# Designing a minibinder against structural protein P5

The target is structural protein P5 from Gammaproteobacteria, or possibly one domain of it.

Target sequence: MLALTYGARKYWPRGLRNNNPGNIRHNPANNWYGMTGQDRDGFVIFGDPADGIDAIGEIIDSYQRRGIWMLRNVIETWAPGNGKDQNGKAYTNSTEAYLSHVMQLTGWQAAHVPQRTEGDYVGLVKAIITHENGRNPYSDEFIAASLARPT

The binder is a helical protein of 93 residues.

Starting binder: MGFDIENLIEQKIADDLEDAGLLIYFRLEDAEENGEEENVDYERLYKLAKRVLKEIEEMLEEEEDEEDKEELREKIEFIKDIIKYIEKVLEQQ

A model of the two together, with the target as the first chain:
């Protein structure tokens, strides 16, 4: 029996502690609504989890404006782990595992095009949060409300 | 093609040691809560937990800030508890 009790916020995954469940890295070119800082490793900190969730939706929106529509291409852009490192060594597993996990969680095929106006973004954001953090503590209603906020 | 949490844990060791340790904990906790212990690769999780511990101990040796050192010590205690649990399970097999 696992006897460990870890309820303190400092034992949460980084993304959940930072209200940044997408693990969005800070980039000076970005101005995220609700950003209060960054942690020592350069990940964004939001003051409210709704702002961190909304940021995921805005990134996916920007992908769609750039012609990145199918789930496969969205995940490849979100988590570009396939390719070669700076030494030319191939790594091919992390992005495919991410896509496979999101497909399993959403029930979608790799060619599916998520639609914000049909509520697909809730399913996609839940899947991203679950993959990034190992858990999703947010209700569907909270995610939907967060994504619906004016930007 | 299927998702394998142990592959994610291994990836996180390179990118985020704290999260790697937490993912190991979540795998063990979920298995216990769902009665799926027979589906857990305890040998693989043991090796991953030992790698996490080694990496955090190396970070502690290099750290100079006392508050940051204390945070690393707490993470070391956490991963050591996970290792002890896994060792106990492996001894009973």
């Amino acid at each position: 029996m696992l006897a460990l009790t870890y309820g303190a916020r400092k034992y949460w995954p980084r993304g959940l502690r930072n209200n940044n469940p997408g693990n969005i890295r800070h980039n000076p070119a970005n101005n995220w609504y609700g950003m209060t800082g960054q942690d020592r490793d350069g990940f964004v900190i939001f003051g409210d989890p709704a702002d961190g969730i909304d940021a995921i939706g805005e990134i996916i929106d920007s992908y769609q404006r750039r012609g990145i529509w199918m789930l496969r291409n969205v995940i490849e852009t979100w988590a570009p782990g396939n390719g070669k490192d700076q030494n030319g060594k191939a790594y091919t597993n992390s992005t495919e595992a991410y896509l496979s996990h999101v497909m399993q969680l959403t029930g979608w095929q790799a060619a599916h095009v998520p639609q914000r106006t049909e509520g697909d973004y809730v399913g996609l954001v839940k899947a991203i949060i679950t993959h990034e953090n190992g858990r999703n503590p947010y209700s569907d209603e909270f995610i939907a409300a967060s994504l619906a906020r004016p930007t | 093609m299927g998702f394998d949490i142990e592959n994610l844990i291994e990836q996180k060791i390179a990118d985020d040691l704290e999260d790697a340790g937490l993912l190991i904990y979540f795998r063990l906790e979920d298995a216990e809560e769902n009665g799926e212990e027979e589906n857990v690769d305890y040998e693989r999780l043991y090796k991953l937990a030992k790698r996490v511990l080694k990496e955090i101990e190396e970070m502690l040796e290099e750290e100079e800030d006392e508050e940051d050192k204390e945070e690393l010590r707490e993470k070391i205690e956490f991963i050591k508890d996970i290792i002890k649990y896994i060792e106990k399970v492996l001894e009973q097999q």

The site includes the target's N-terminal stretch from L2 to R14, its R40, a helical surface around S100 and H101, and its H131 to R135 segment. All structures here, and every gain, loss or tie, are computed rather than measured. Substitutions are in the binder, and each mutant is compared with the parent sequence, the best design up to that point.

## E32→V + F78→Y

Binder E32 lies against target M1 and L2, hydrogen bonding to the L2 backbone, and binder F78 rests on target Y6. Is E32→V + F78→Y beneficial, detrimental or neutral?

Prediction: Neutral. The mutant cannot be placed reliably on the target, so its contacts are unknown.

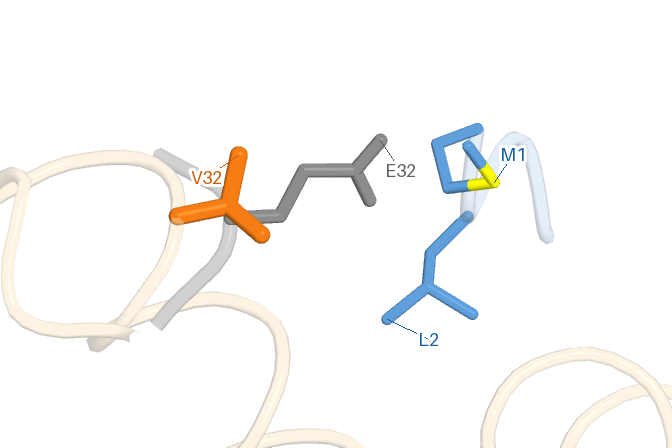
E32→V beside target M1 and L2, with the old side chain gray, the new one orange and target residues blue. In every panel, a dashed line is a polar contact in that particular model; the description keeps to bonds found in a majority of the models.

## Y25→I + D81→K

Binder Y25 packs against target L2 and L4 and hydrogen bonds to the L4 backbone. Binder D81 touches target L4 and hydrogen bonds to target Y6. With a budget only for improvements, does Y25→I + D81→K qualify?

Prediction: It doesn't; computed binding goes down. The pose is uncertain. Reversing the charge at 81 may cost the bond to Y6, but neither substitution is tested alone.

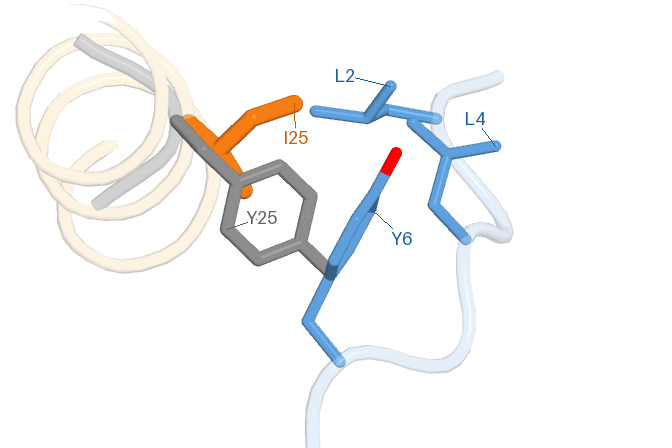
Y25→I with target L2, L4 and Y6.

## L8→K + Y25→Q

Binder L8, in helix 1, leans on target H131, while binder Y25 covers target L2 and L4. Would swapping the parent sequence for L8→K + Y25→Q improve the design?

Prediction: No, it is a lateral change. No dependable pose shows how the two polar replacements sit.

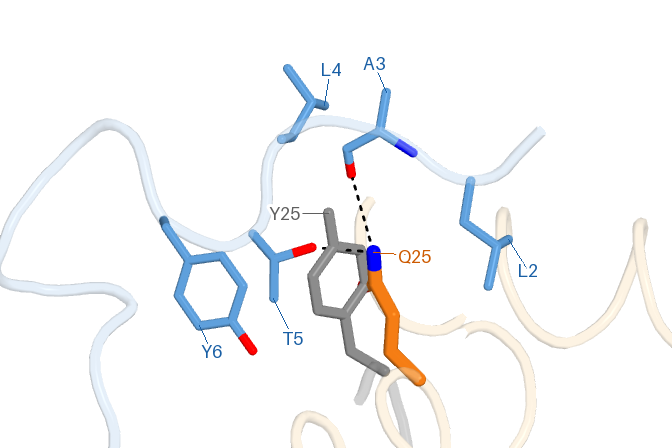
Y25→Q along target L2 through Y6.

## G2→A + E32→T

Binder G2 grazes target S100, and binder E32 meets target M1 and L2. What happens to affinity with G2→A + E32→T?

Prediction: Expected affinity holds steady, with the placement unresolved. Both mutants that shorten E32 tie, which suggests the design depends little on it.

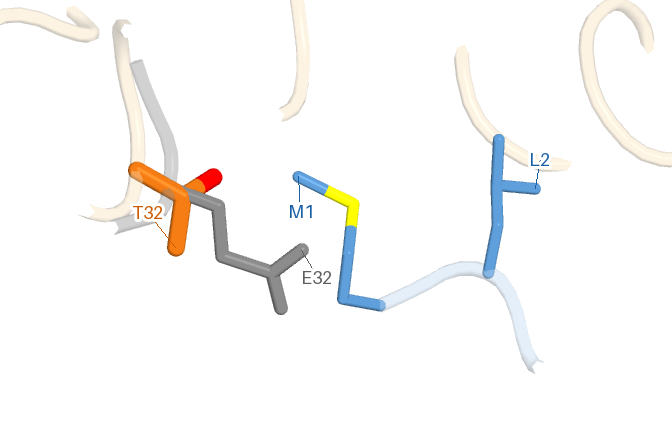
E32→T near target M1 and L2.

## E18→K + D19→Q + F26→Y

In binder helix 2, E18 forms a salt bridge with target R17, D19 contacts target P13 and the R14 backbone, and F26 sits against target P13, G134 and R135. Which label fits E18→K + D19→Q + F26→Y: beneficial, detrimental or neutral?

Prediction: Detrimental. No trustworthy pose emerges. Removing two acids and adding a lysine may suit this arginine-rich surface poorly, though the new hydroxyl at 26 could also matter.

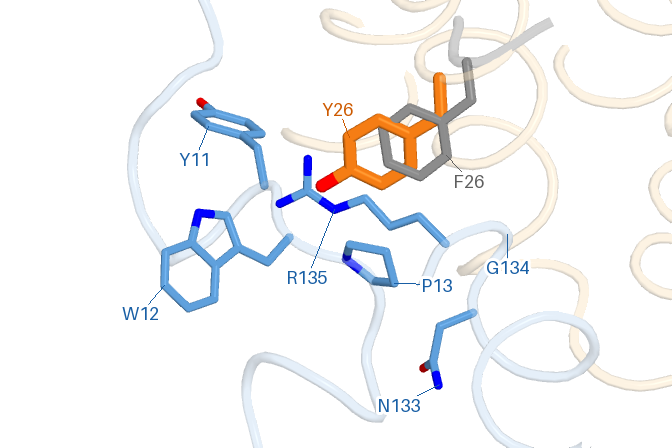
F26→Y among target Y11 to P13 and N133 to R135.

## L8→H

Binder L8 makes a nonpolar contact with target H131. If only better binders are worth funding, does L8→H qualify?

Prediction: It qualifies; modelled binding rises sharply, and this becomes the parent sequence. H8 still packs against target H131 and adds a hydrogen bond to its backbone, while binder F3 gains contact with target A97. The imidazole probably helps by offering both a flat packing surface and a polar nitrogen, which leucine lacks.

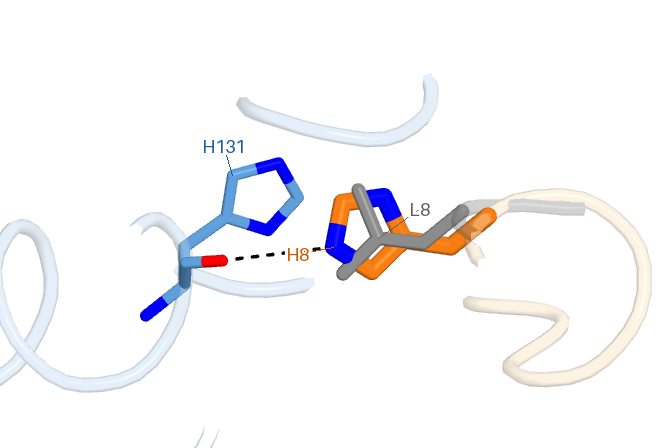
L8→H next to target H131.

## F3→Q

Binder F3, in the N-terminal loop, nestles among target A97, S100, H101 and H131. Would adopting F3→Q improve on the parent sequence?

Prediction: No, it is a major setback. The mutant has no reliable pose. A flexible, polar glutamine probably cannot replace the phenyl ring's broad contact with the two histidines.

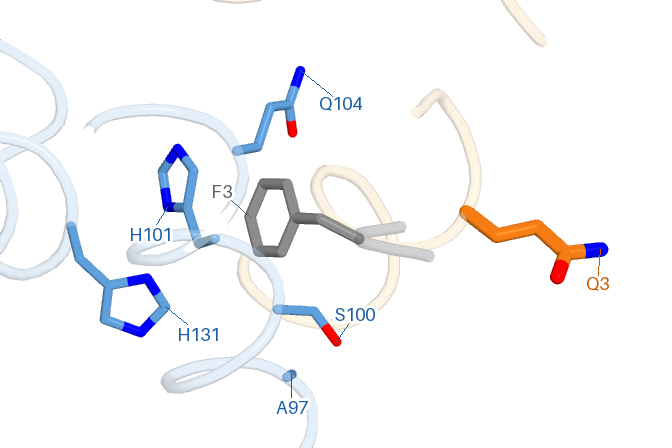
F3→Q, laid onto the parent's pose, with target A97, S100, H101, Q104 and H131.

## M1→E

Binder M1 only brushes target S100. How does affinity respond to M1→E?

Prediction: Computed affinity stays about level. E1 makes the same glancing contact, so this side chain seems to contribute little.

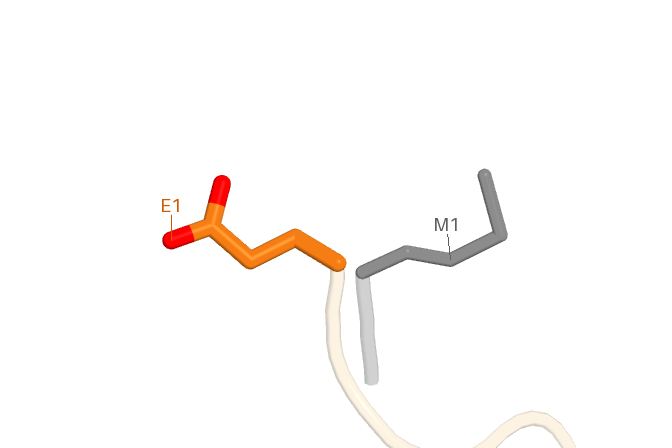
M1→E, with no target residue close enough to be drawn.

## E18→F + E74→D

Binder E18 pairs with target R17, and binder E74, in helix 4, hydrogen bonds to target Y11 in the parent's model. Is E18→F + E74→D best called beneficial, detrimental or neutral?

Prediction: Beneficial, and both substitutions are carried forward. F18 packs on target Y11, and D74 forms a salt bridge with target K10. Binder F3 gains a backbone hydrogen bond to target S100, while binder Y85 loses touch with target M1. The pair may work by giving the tyrosine an aromatic neighbour and the lysine an acid, but their shares cannot be separated.

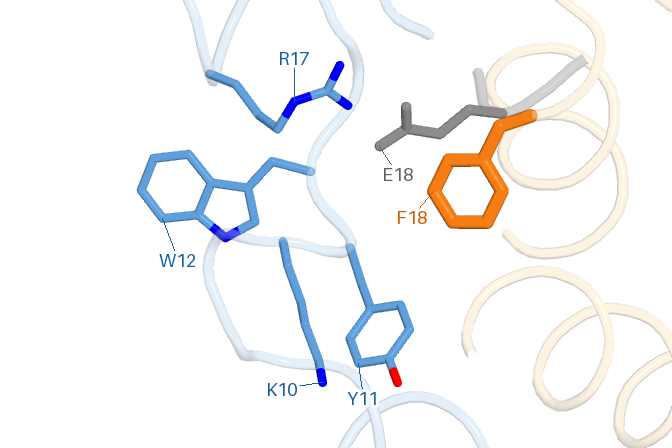
E18→F with target K10, Y11, W12 and R17.

## F3→Y + D16→T

Binder F3 contacts target A97, H101 and H131, with its backbone bonded to target S100. Binder D16 forms a salt bridge with target R14. Does F3→Y + D16→T earn a place in a budget reserved for gains?

Prediction: It doesn't; expected binding drops steeply, and the pose is in doubt. Tyrosine's hydroxyl may fit poorly among the histidines, and threonine has no charge to offer R14. Either could be responsible.

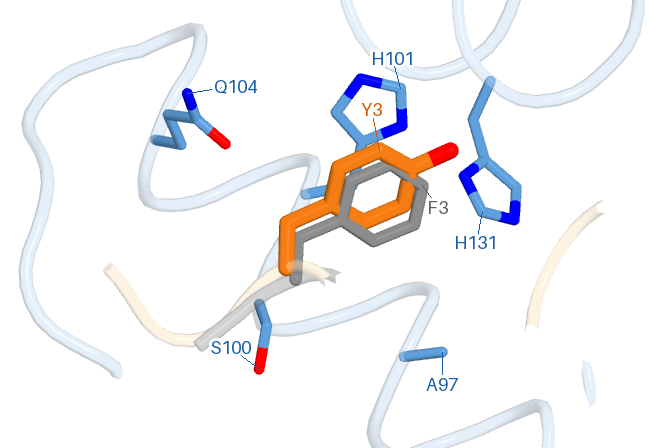
F3→Y amid target A97, S100, H101, Q104 and H131.

## M1→E + A14→K + M59→K

Binder M1 now hydrogen bonds through its backbone to target S100. Binder A14 and M59, in helices 1 and 3, have no lasting contact with the target. Would switching to M1→E + A14→K + M59→K be a step forward?

Prediction: Yes, an improvement, and this mutant becomes the parent sequence. E1 keeps the backbone bond and neither lysine engages the target steadily, so the contacts do not explain the gain.

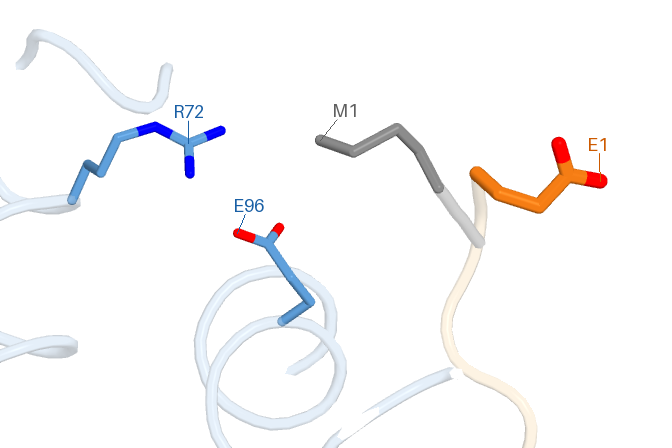
M1→E with target R72 and E96.

## Q11→G

Binder Q11, in helix 1, hydrogen bonds to the backbone of target T92. What does Q11→G do to affinity?

Prediction: Modelled affinity falls. The bond disappears, as do the contacts of binder E32 with target M1 and binder Y85 with target L2. Besides removing the side chain, glycine may loosen the helix that carries binder H8.

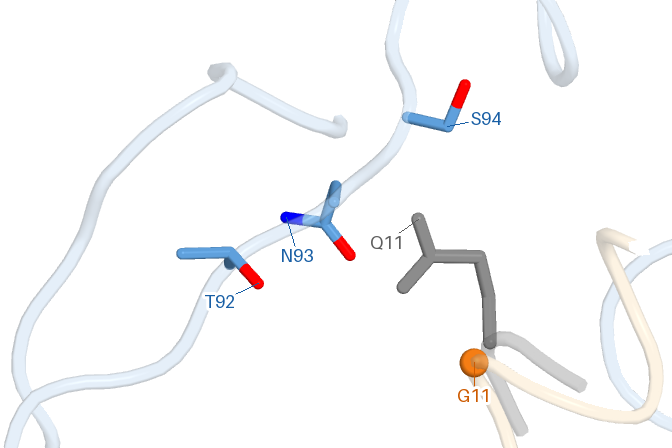
Q11→G opposite target T92, N93 and S94.

## F3→N + D30→H

Binder F3 lies against target H101 and H131, and binder D30 pairs with target R135. Should F3→N + D30→H be labelled beneficial, detrimental or neutral?

Prediction: Strongly detrimental, with no credible pose. Losing the phenyl ring is a likely cause, given F3→Q, though removing an acid beside R135 may add to the damage.

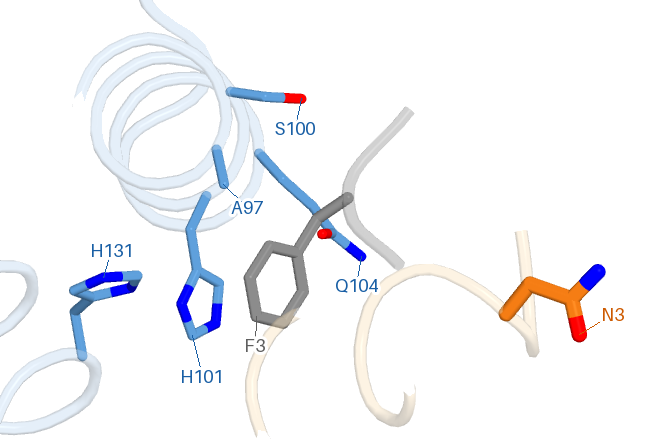
F3→N, laid onto the parent's pose, with target A97, S100, H101, Q104 and H131.

## G2→P + Y25→L

Binder G2 sits at the fringe of target S100, and binder Y25 packs on target L2. If spending is limited to improvements, does G2→P + Y25→L make the cut?

Prediction: It does; computed binding goes up, and both substitutions are kept. P2 still skims S100, and L25 still meets L2. Binder Q11 loses its bond to target T92, binder L22 its contact with target Y11, and binder E32 its contact with target M1. These losses leave the gain unexplained, although proline might stiffen the loop leading to binder F3.

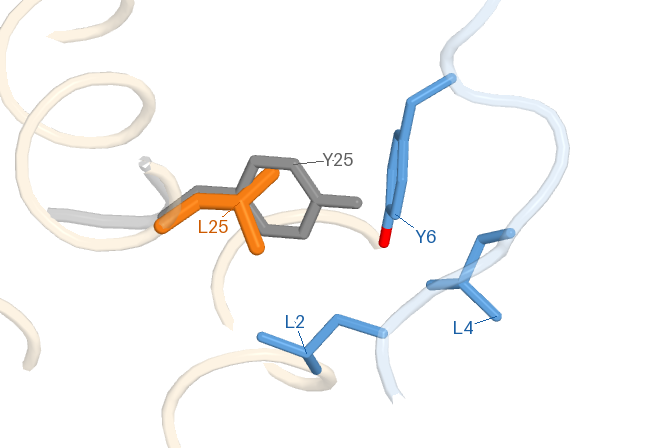
Y25→L with target L2, L4 and Y6.

## H8→L + L25→Q + V52→I

Binder H8 packs against target H131 and bonds to its backbone. Binder L25 touches target L2, and binder V52 has no persistent target contact. Would trading the parent sequence for H8→L + L25→Q + V52→I pay off?

Prediction: No, it is a large setback. L8 keeps the packing but lacks the hydrogen bond, and binder F3 loses contact with H131. Q25 merely grazes target L4, and I52 stays clear of the interface. Undoing the favorable L8→H probably matters, though the other substitutions may contribute.

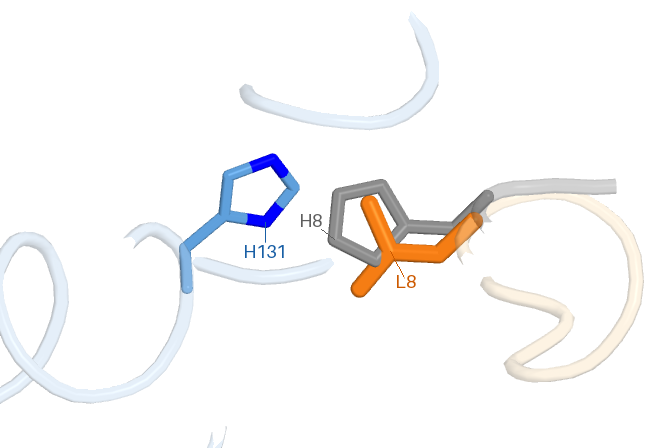
H8→L beside target H131.

## N7→L + L22→E

Binder N7 makes no regular contact with the target, while binder L22 rests on target W12 and P13. Where does affinity go with N7→L + L22→E?

Prediction: Expected affinity falls sharply, and the binder cannot be positioned with confidence. A carboxylate against tryptophan and proline is plausibly costly, but N7→L is not ruled out.

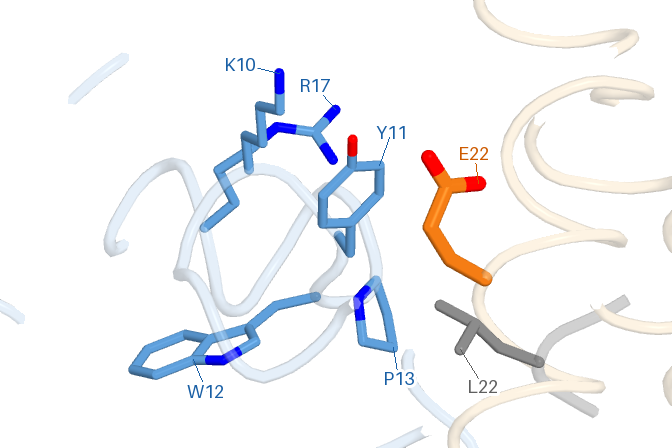
L22→E with target K10 to P13 and R17.

## The resulting design

The best design carries M1→E + G2→P + L8→H + A14→K + E18→F + Y25→L + M59→K + E74→D. It is predicted to be far better than the start, with a confidently modelled interface.

Final binder: EPFDIENHIEQKIKDDLFDAGLLILFRLEDAEENGEEENVDYERLYKLAKRVLKEIEEKLEEEEDEEDKEELRDKIEFIKDIIKYIEKVLEQQ

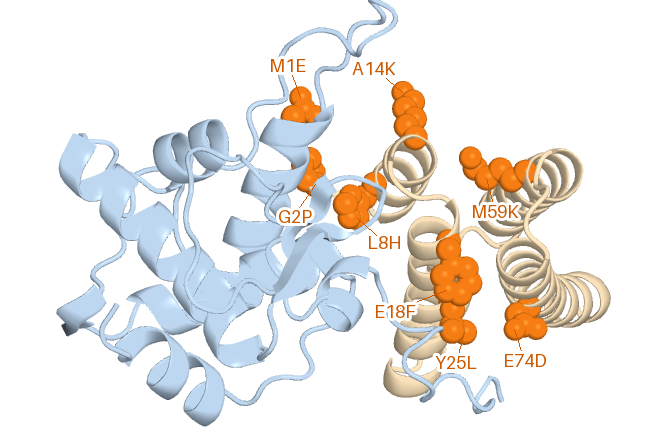
The final complex, with the target pale blue, the binder pale orange and side chains that differ from the start as orange spheres.

## What does this target want from a binder?

The predictions most clearly favor two rings at target H131: phenylalanine at binder position 3, which also meets target S100 and H101, and histidine at 8, which packs and bonds to the backbone. Both have support from single substitutions.

Along helix 2, they favor nonpolar side chains: binder F18 on target Y11, L22 on target W12 and P13, L25 on target L2, and F26 on target P13, G134 and R135. Binder F78 adds packing on target Y6.

Acids complete the modelled interface. Binder D16 pairs with target R14, E29 and D30 with target R135, D68 with target R40, and D74 with target K10. Binder D19 and D81 hydrogen bond to the target's R14 backbone and Y6, respectively. Evidence for these acids and the nonpolar patch comes from combined substitutions or modelled contacts alone.

The predictions argue against replacing binder F3, returning to leucine at 8, or placing glycine at 11. More tentatively, they discourage a charge at 22 and removing the acids at 16, 19, 30 or 81.